Engineer: A tryptophan sits amid the mostly helical site on our target, a bacterial nucleotidyltransferase domain-containing protein.

The target sequence is MDNAGIEILKKMLATRGEIEFAYLFGSHAKGTAGRLSDIDIAVYVREKTLSLKRRYPYGYKAALASDLMKILNTNDVDIVVLNEAKPFLRHQAIKYGMLLKRGNEELRISFWVDTLQRYDDAKRLMKIQHDCMKKRIDRGTFGV

The starting 64-residue minibinder is MRRRRRRRYSPRTLELARRLVRIYYRMYGGDPSSFSISELREEFSDIQPGMEDLFLDYFYELLQ

The two are predicted to dock like this:
């Protein structure tokens, strides 16, 4: 996506009071591009927005994606709602993404802390499992 | 004598900053060869521009 598209995106996101902060990620991120979405946008929203069923009968994610597809004149838009995302995806968005809307610093730092804690905990569990598996392999196989 | 509390940031924001830095210390602090100061500063800048020195000060407190 070129600089003109990024500026349009930043301006649109700035008008959305329900969006606390947002990142562009995916193909602009370091080596973790999704299958083939060209524009991956992660948003953190005011929690009550996700409960507004009458305003968003097909969900907030779909509504935001539709609005962005029109503004960007493309169907290649994928939305991640960070409030609901799993730790790996949250980490990918904030670590390797481009900040599009800064929002409230306290809330963003709190989100970073929570995301890093969950991600760090997940990595430690995977390392313990790997180390246990390696010990079994080393005991049951020759050499190395 | 300087006051250590920075009135620019709320006490809650400072506590969150310490928690964030403790996580980074856990990831990197036991192996100084696993990071450079400039890389760490850049990561802190990505989290919140303008707080890099605060985050680094907290990080160095934990290295002591």

Analyst: That tryptophan is W112. Residues numbered above 90 here are the target's, and the rest are the binder's. All structures and binding effects are computed, with none tested by experiment. Each step is compared with the parent, the best design so far.

Engineer: Tell me if I47→L compromises binding.

Analyst: Yes, predicted binding is compromised. In helix 3, I47 rests against W112 and hydrogen-bonds to R108 through the backbone. The leucine variant has no reliable pose, so the cause is unclear.

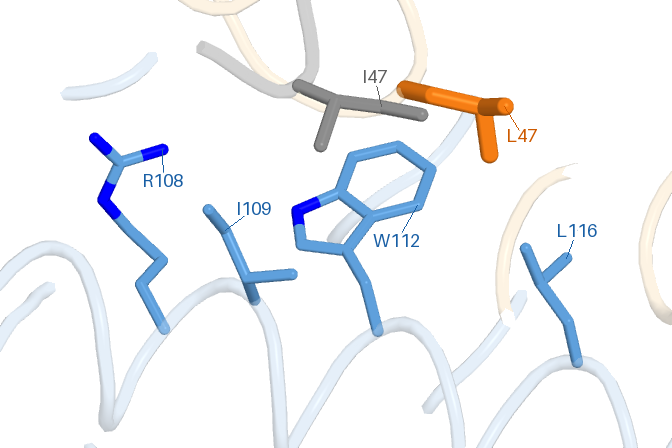
I47→L laid onto the parent's pose, with the old side chain gray, the new one orange and target R108, I109, W112 and L116 blue. The close-ups each come from a single predicted structure, whose polar contacts are dashed; a bond that most other predictions lack is treated as absent in the text.

Engineer: Should R12→E go into the affinity-maturation round?

Analyst: No; it seems to undermine modelled binding. R12, in helix 2, lies against E106. Glutamate might repel that acid, but the variant cannot be placed with confidence.

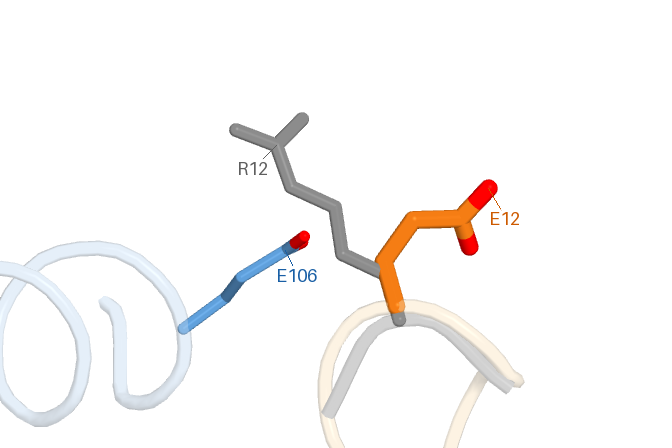
R12→E beside target E106.

Engineer: Does P49→Q reduce how well the binder holds on?

Analyst: Yes, the predicted hold is greatly reduced. This loop proline touches R102. Its rigidity may matter, though the glutamine variant's pose is too uncertain to tell.

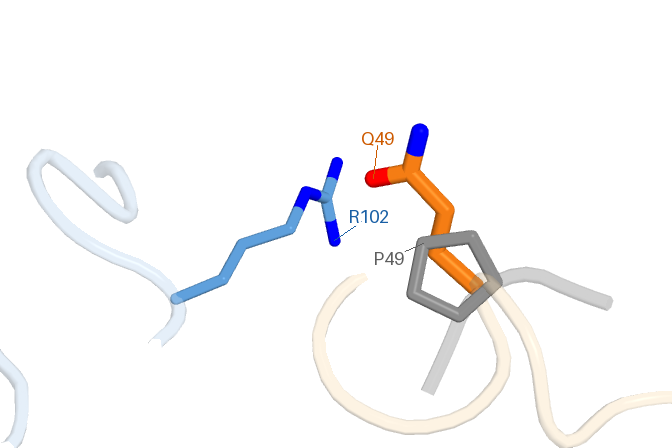
P49→Q laid onto the parent's pose, near target R102.

Engineer: Tell me if Q48→F compromises binding.

Analyst: It doesn't; it greatly strengthens predicted binding and gives us a new parent. The loop glutamine hydrogen-bonds to R108 and touches I109, whereas phenylalanine nestles against both and W112, plausibly burying more nonpolar surface. The pose also shifts: Y24 gains a hydrogen bond to W112, while Y9 leaves E105 and L16 leaves E106.

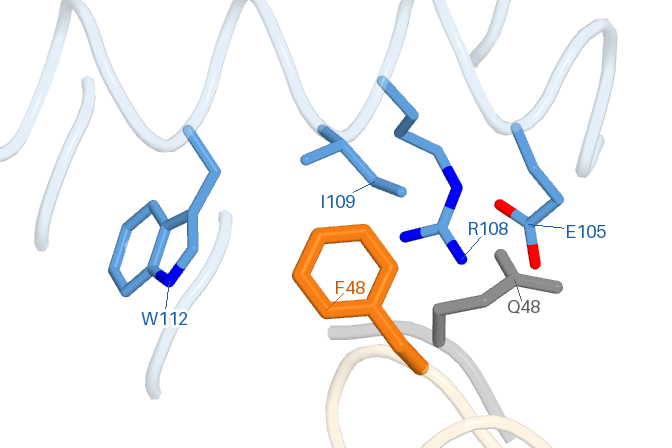
Q48→F among target E105, R108, I109 and W112.

Engineer: Should R19→V go into the maturation round?

Analyst: Optional; predicted binding seems unaffected, and the parent keeps arginine. Either side chain meets V113 from helix 2, suggesting this contact needs no charge.

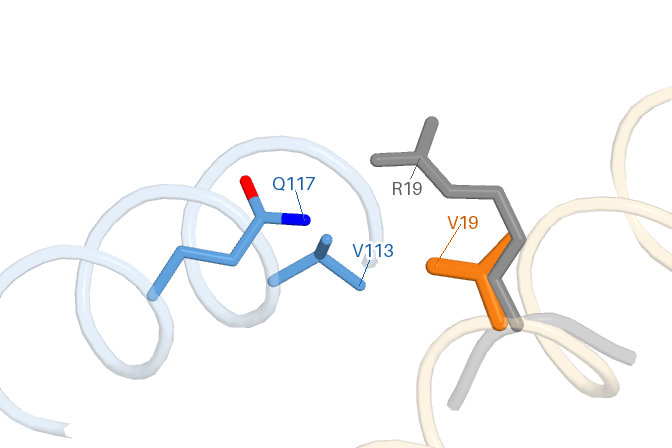
R19→V near target V113 and Q117.

Engineer: Does I47→V loosen the hold?

Analyst: Yes, the computed hold is reduced. Valine still meets W112 and adds I109, but the backbone hydrogen bond to R108 disappears, which may account for the loss.

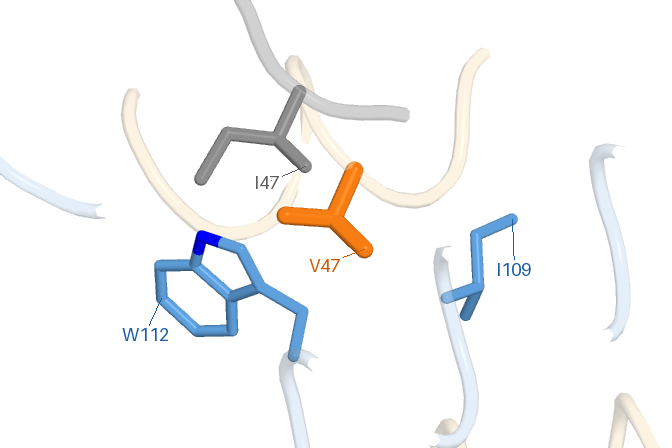
I47→V near target I109 and W112, with the parent laid onto the new pose.

Engineer: Tell me if F48→M compromises binding.

Analyst: Yes, predicted binding suffers badly. Methionine keeps I109 but trades R108 and W112 for E105, and M51 loses I109. A flexible chain apparently cannot replace the flat ring.

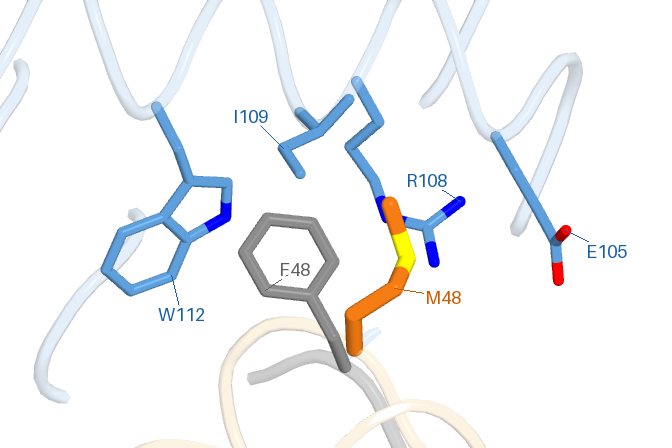
F48→M among target E105, R108, I109 and W112.

Engineer: Should L20→W go forward?

Analyst: No; it seems to undermine modelled binding severely. In helix 2, leucine contacts W112 and V113. Tryptophan adds L116, but the pose moves, separating R12 from E106 and I23 from V113. The ring is probably too bulky here.

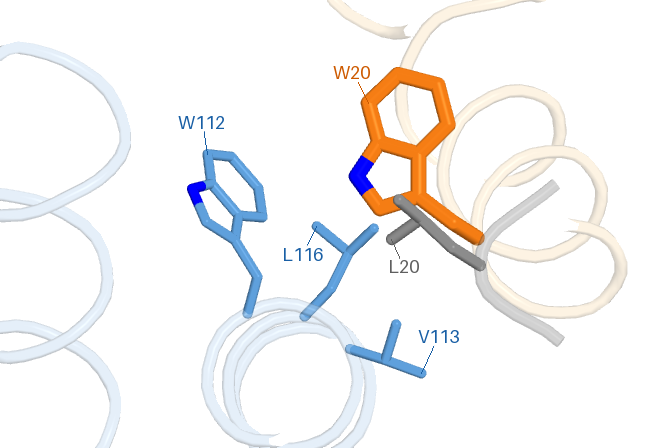
L20→W beside target W112, V113 and L116.

Engineer: Does F48→W reduce the hold?

Analyst: Yes, the predicted hold drops sharply. Like methionine, tryptophan lies against E105 and I109 and gives up R108 and W112. Being aromatic is apparently not enough; phenylalanine's size and shape seem to matter.

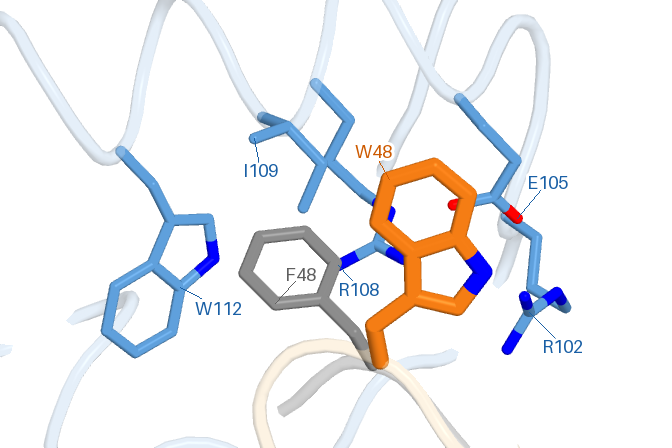
F48→W among target R102, E105, R108, I109 and W112.

Engineer: Tell me if I47→L compromises binding in the parent carrying F48.

Analyst: It doesn't; it strengthens predicted binding and joins the parent. Leucine preserves the R108 backbone bond and the W112 contact. Elsewhere, M27 reaches L116 and Y119, and Y24 exchanges its W112 hydrogen bond for contact with K95. The same mutation hurts the starting design, so its value may depend on the pose that comes with F48.

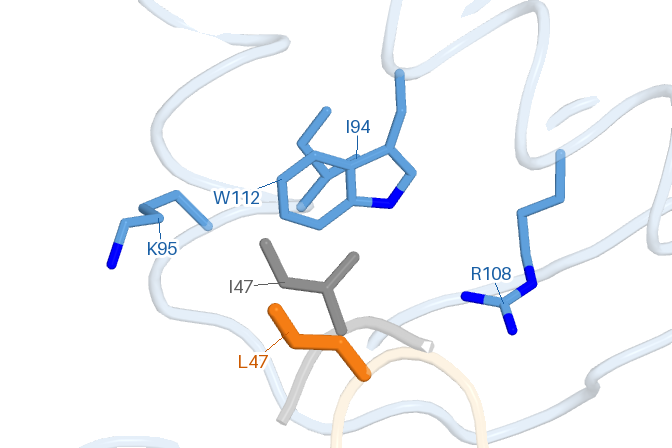
I47→L among target I94, K95, R108 and W112.

Engineer: Should M27→F go into the maturation round?

Analyst: Optional; computed binding is about the same, so methionine stays. Both reach L116 and Y119 from helix 2, which may be what counts, since losing this position's D120 contact and Y24's K95 contact has little net effect.

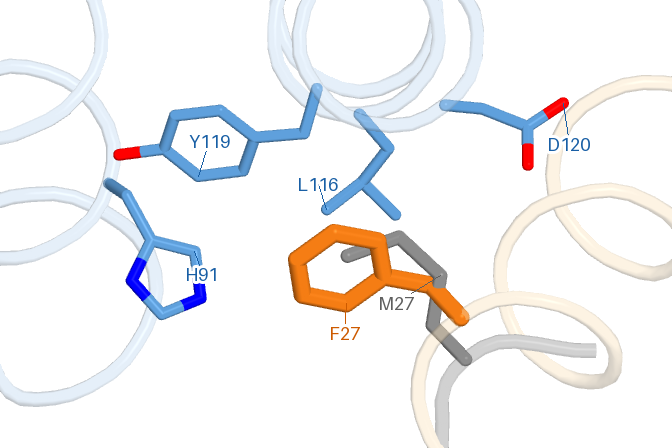
M27→F near target H91, L116, Y119 and D120.

Engineer: Does Y24→K weaken the hold?

Analyst: Yes, the modelled hold is far weaker. This helix 2 tyrosine spans K95 and L116, while lysine keeps only L116. Y28 also loses H91 and K95, and L20 loses W112. Removing the ring and putting positive charge near K95 could both contribute.

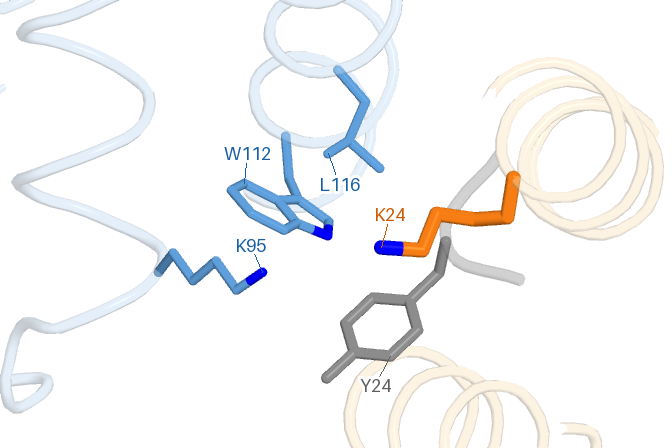
Y24→K near target K95, W112 and L116.

Engineer: Tell me if T13→I compromises binding.

Analyst: Yes, binding is expected to weaken. T13, in helix 2, hydrogen-bonds to E106. Isoleucine touches that acid but has no hydroxyl to offer, and S10's bond to E106 goes too, probably leaving the carboxylate short of partners.

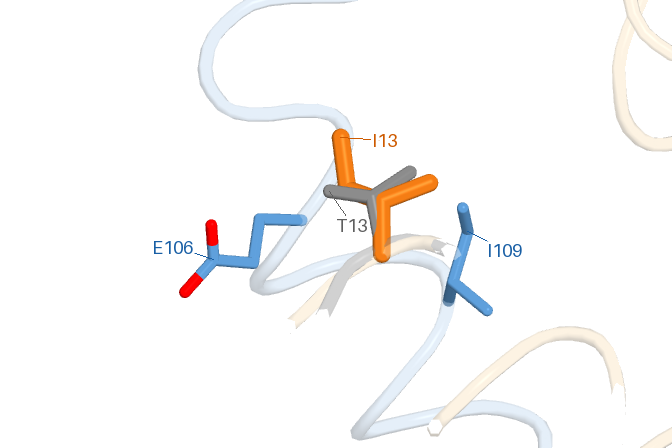
T13→I beside target E106 and I109.

Engineer: Should A17→V go forward?

Analyst: No; it seems to undermine predicted binding. Either residue only grazes I109 from helix 2, so local contacts don't explain it. The cost may be indirect, as R26 loses its salt bridge to D120 and R19 leaves V113.

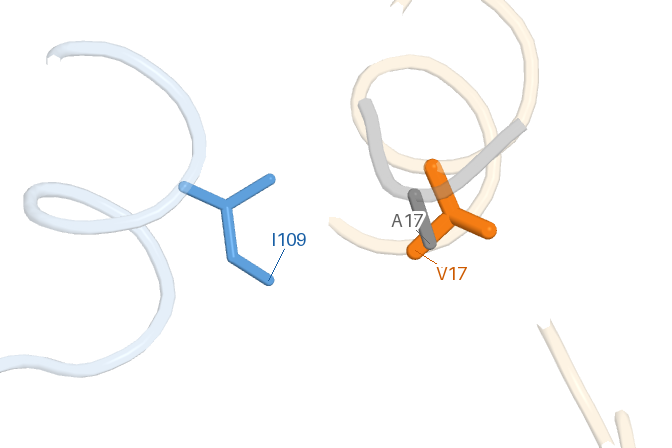
A17→V near target I109.

Engineer: Does T13→H reduce the hold?

Analyst: Yes, the computed hold is much reduced. Histidine touches E106, but the hydrogen bonds from positions 10 and 13 again vanish, and L20 leaves W112. Histidine can donate hydrogen bonds, so threonine's compact geometry probably matters along with its polarity.

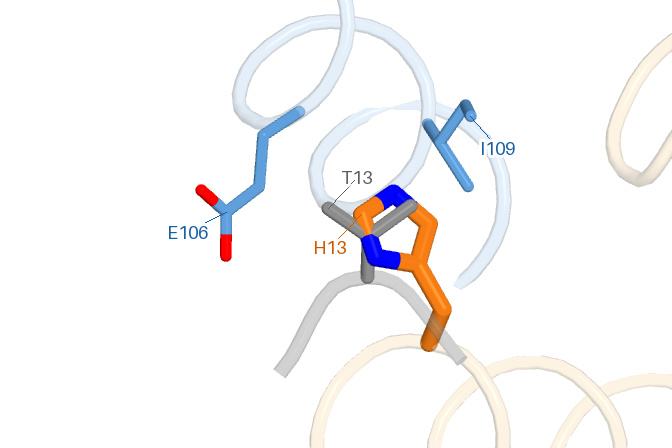
T13→H beside target E106 and I109.

Engineer: Tell me if Y28→V compromises binding.

Analyst: Yes, predicted binding is compromised. From helix 2, tyrosine hydrogen-bonds to H91 and leans on K95 and L116. Valine makes no lasting target contact, presumably because it is too short.

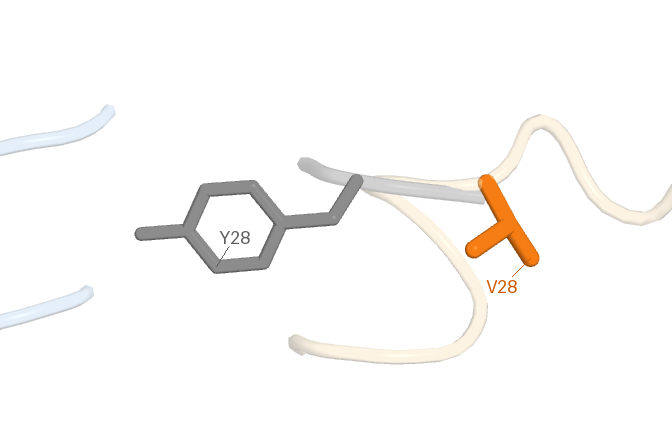
Y28→V with the parent laid onto the new pose and no target residue close enough to draw.

Engineer: Should L16→Y go into the maturation round?

Analyst: No; modelled binding declines. This helix 2 position keeps S110 but swaps I109 for V113, while M27 loses Y119 and Y28 loses its H91 bond. The larger ring may disturb how the helix sits.

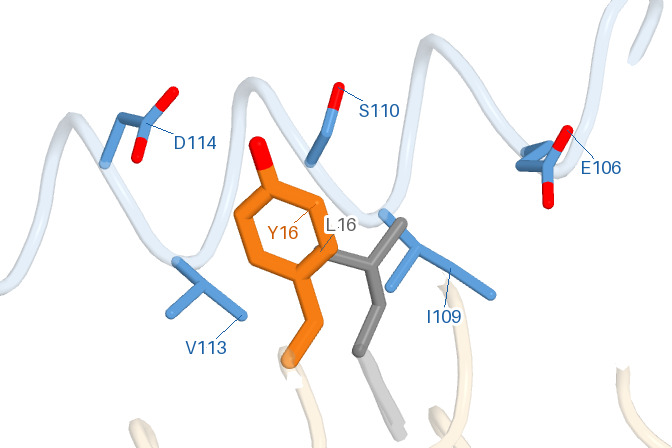
L16→Y among target E106, I109, S110, V113 and D114.

Engineer: Which design comes out best?

Analyst: The one carrying Q48→F and I47→L. It is predicted to bind far better than the start, with a confidently modelled interface.

Its sequence is MRRRRRRRYSPRTLELARRLVRIYYRMYGGDPSSFSISELREEFSDLFPGMEDLFLDYFYELLQ

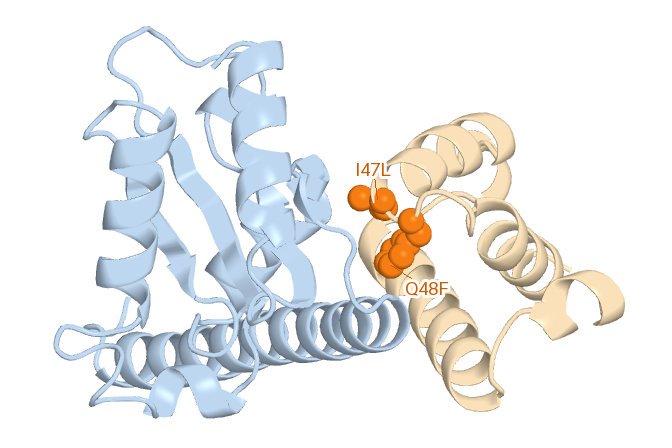
The final complex, with the target pale blue, the binder pale orange and the side chains from I47→L and Q48→F as orange spheres.

Engineer: What does this target want from a binder?

Analyst: The predictions favor closely fitted nonpolar side chains around R108, I109 and W112: phenylalanine at 48, leucine at 47 alongside it, and leucines at 16 and 20. They also favor tyrosines at 24 and 28 against K95 and L116, threonine at 13 bonding to E106 with S10, and proline at 49 by R102. Salt bridges join R26 to D120 and E43 to K95, though no step probes them directly.

Position 19 tolerates valine and 27 tolerates phenylalanine. The models disfavor bulkier residues at 13, 16, 17 and 20, methionine or tryptophan at 48, valine at 28 or 47, and like charges facing E106 or K95. Judge each mutation across the whole interface, since a contact gained locally can come with losses elsewhere.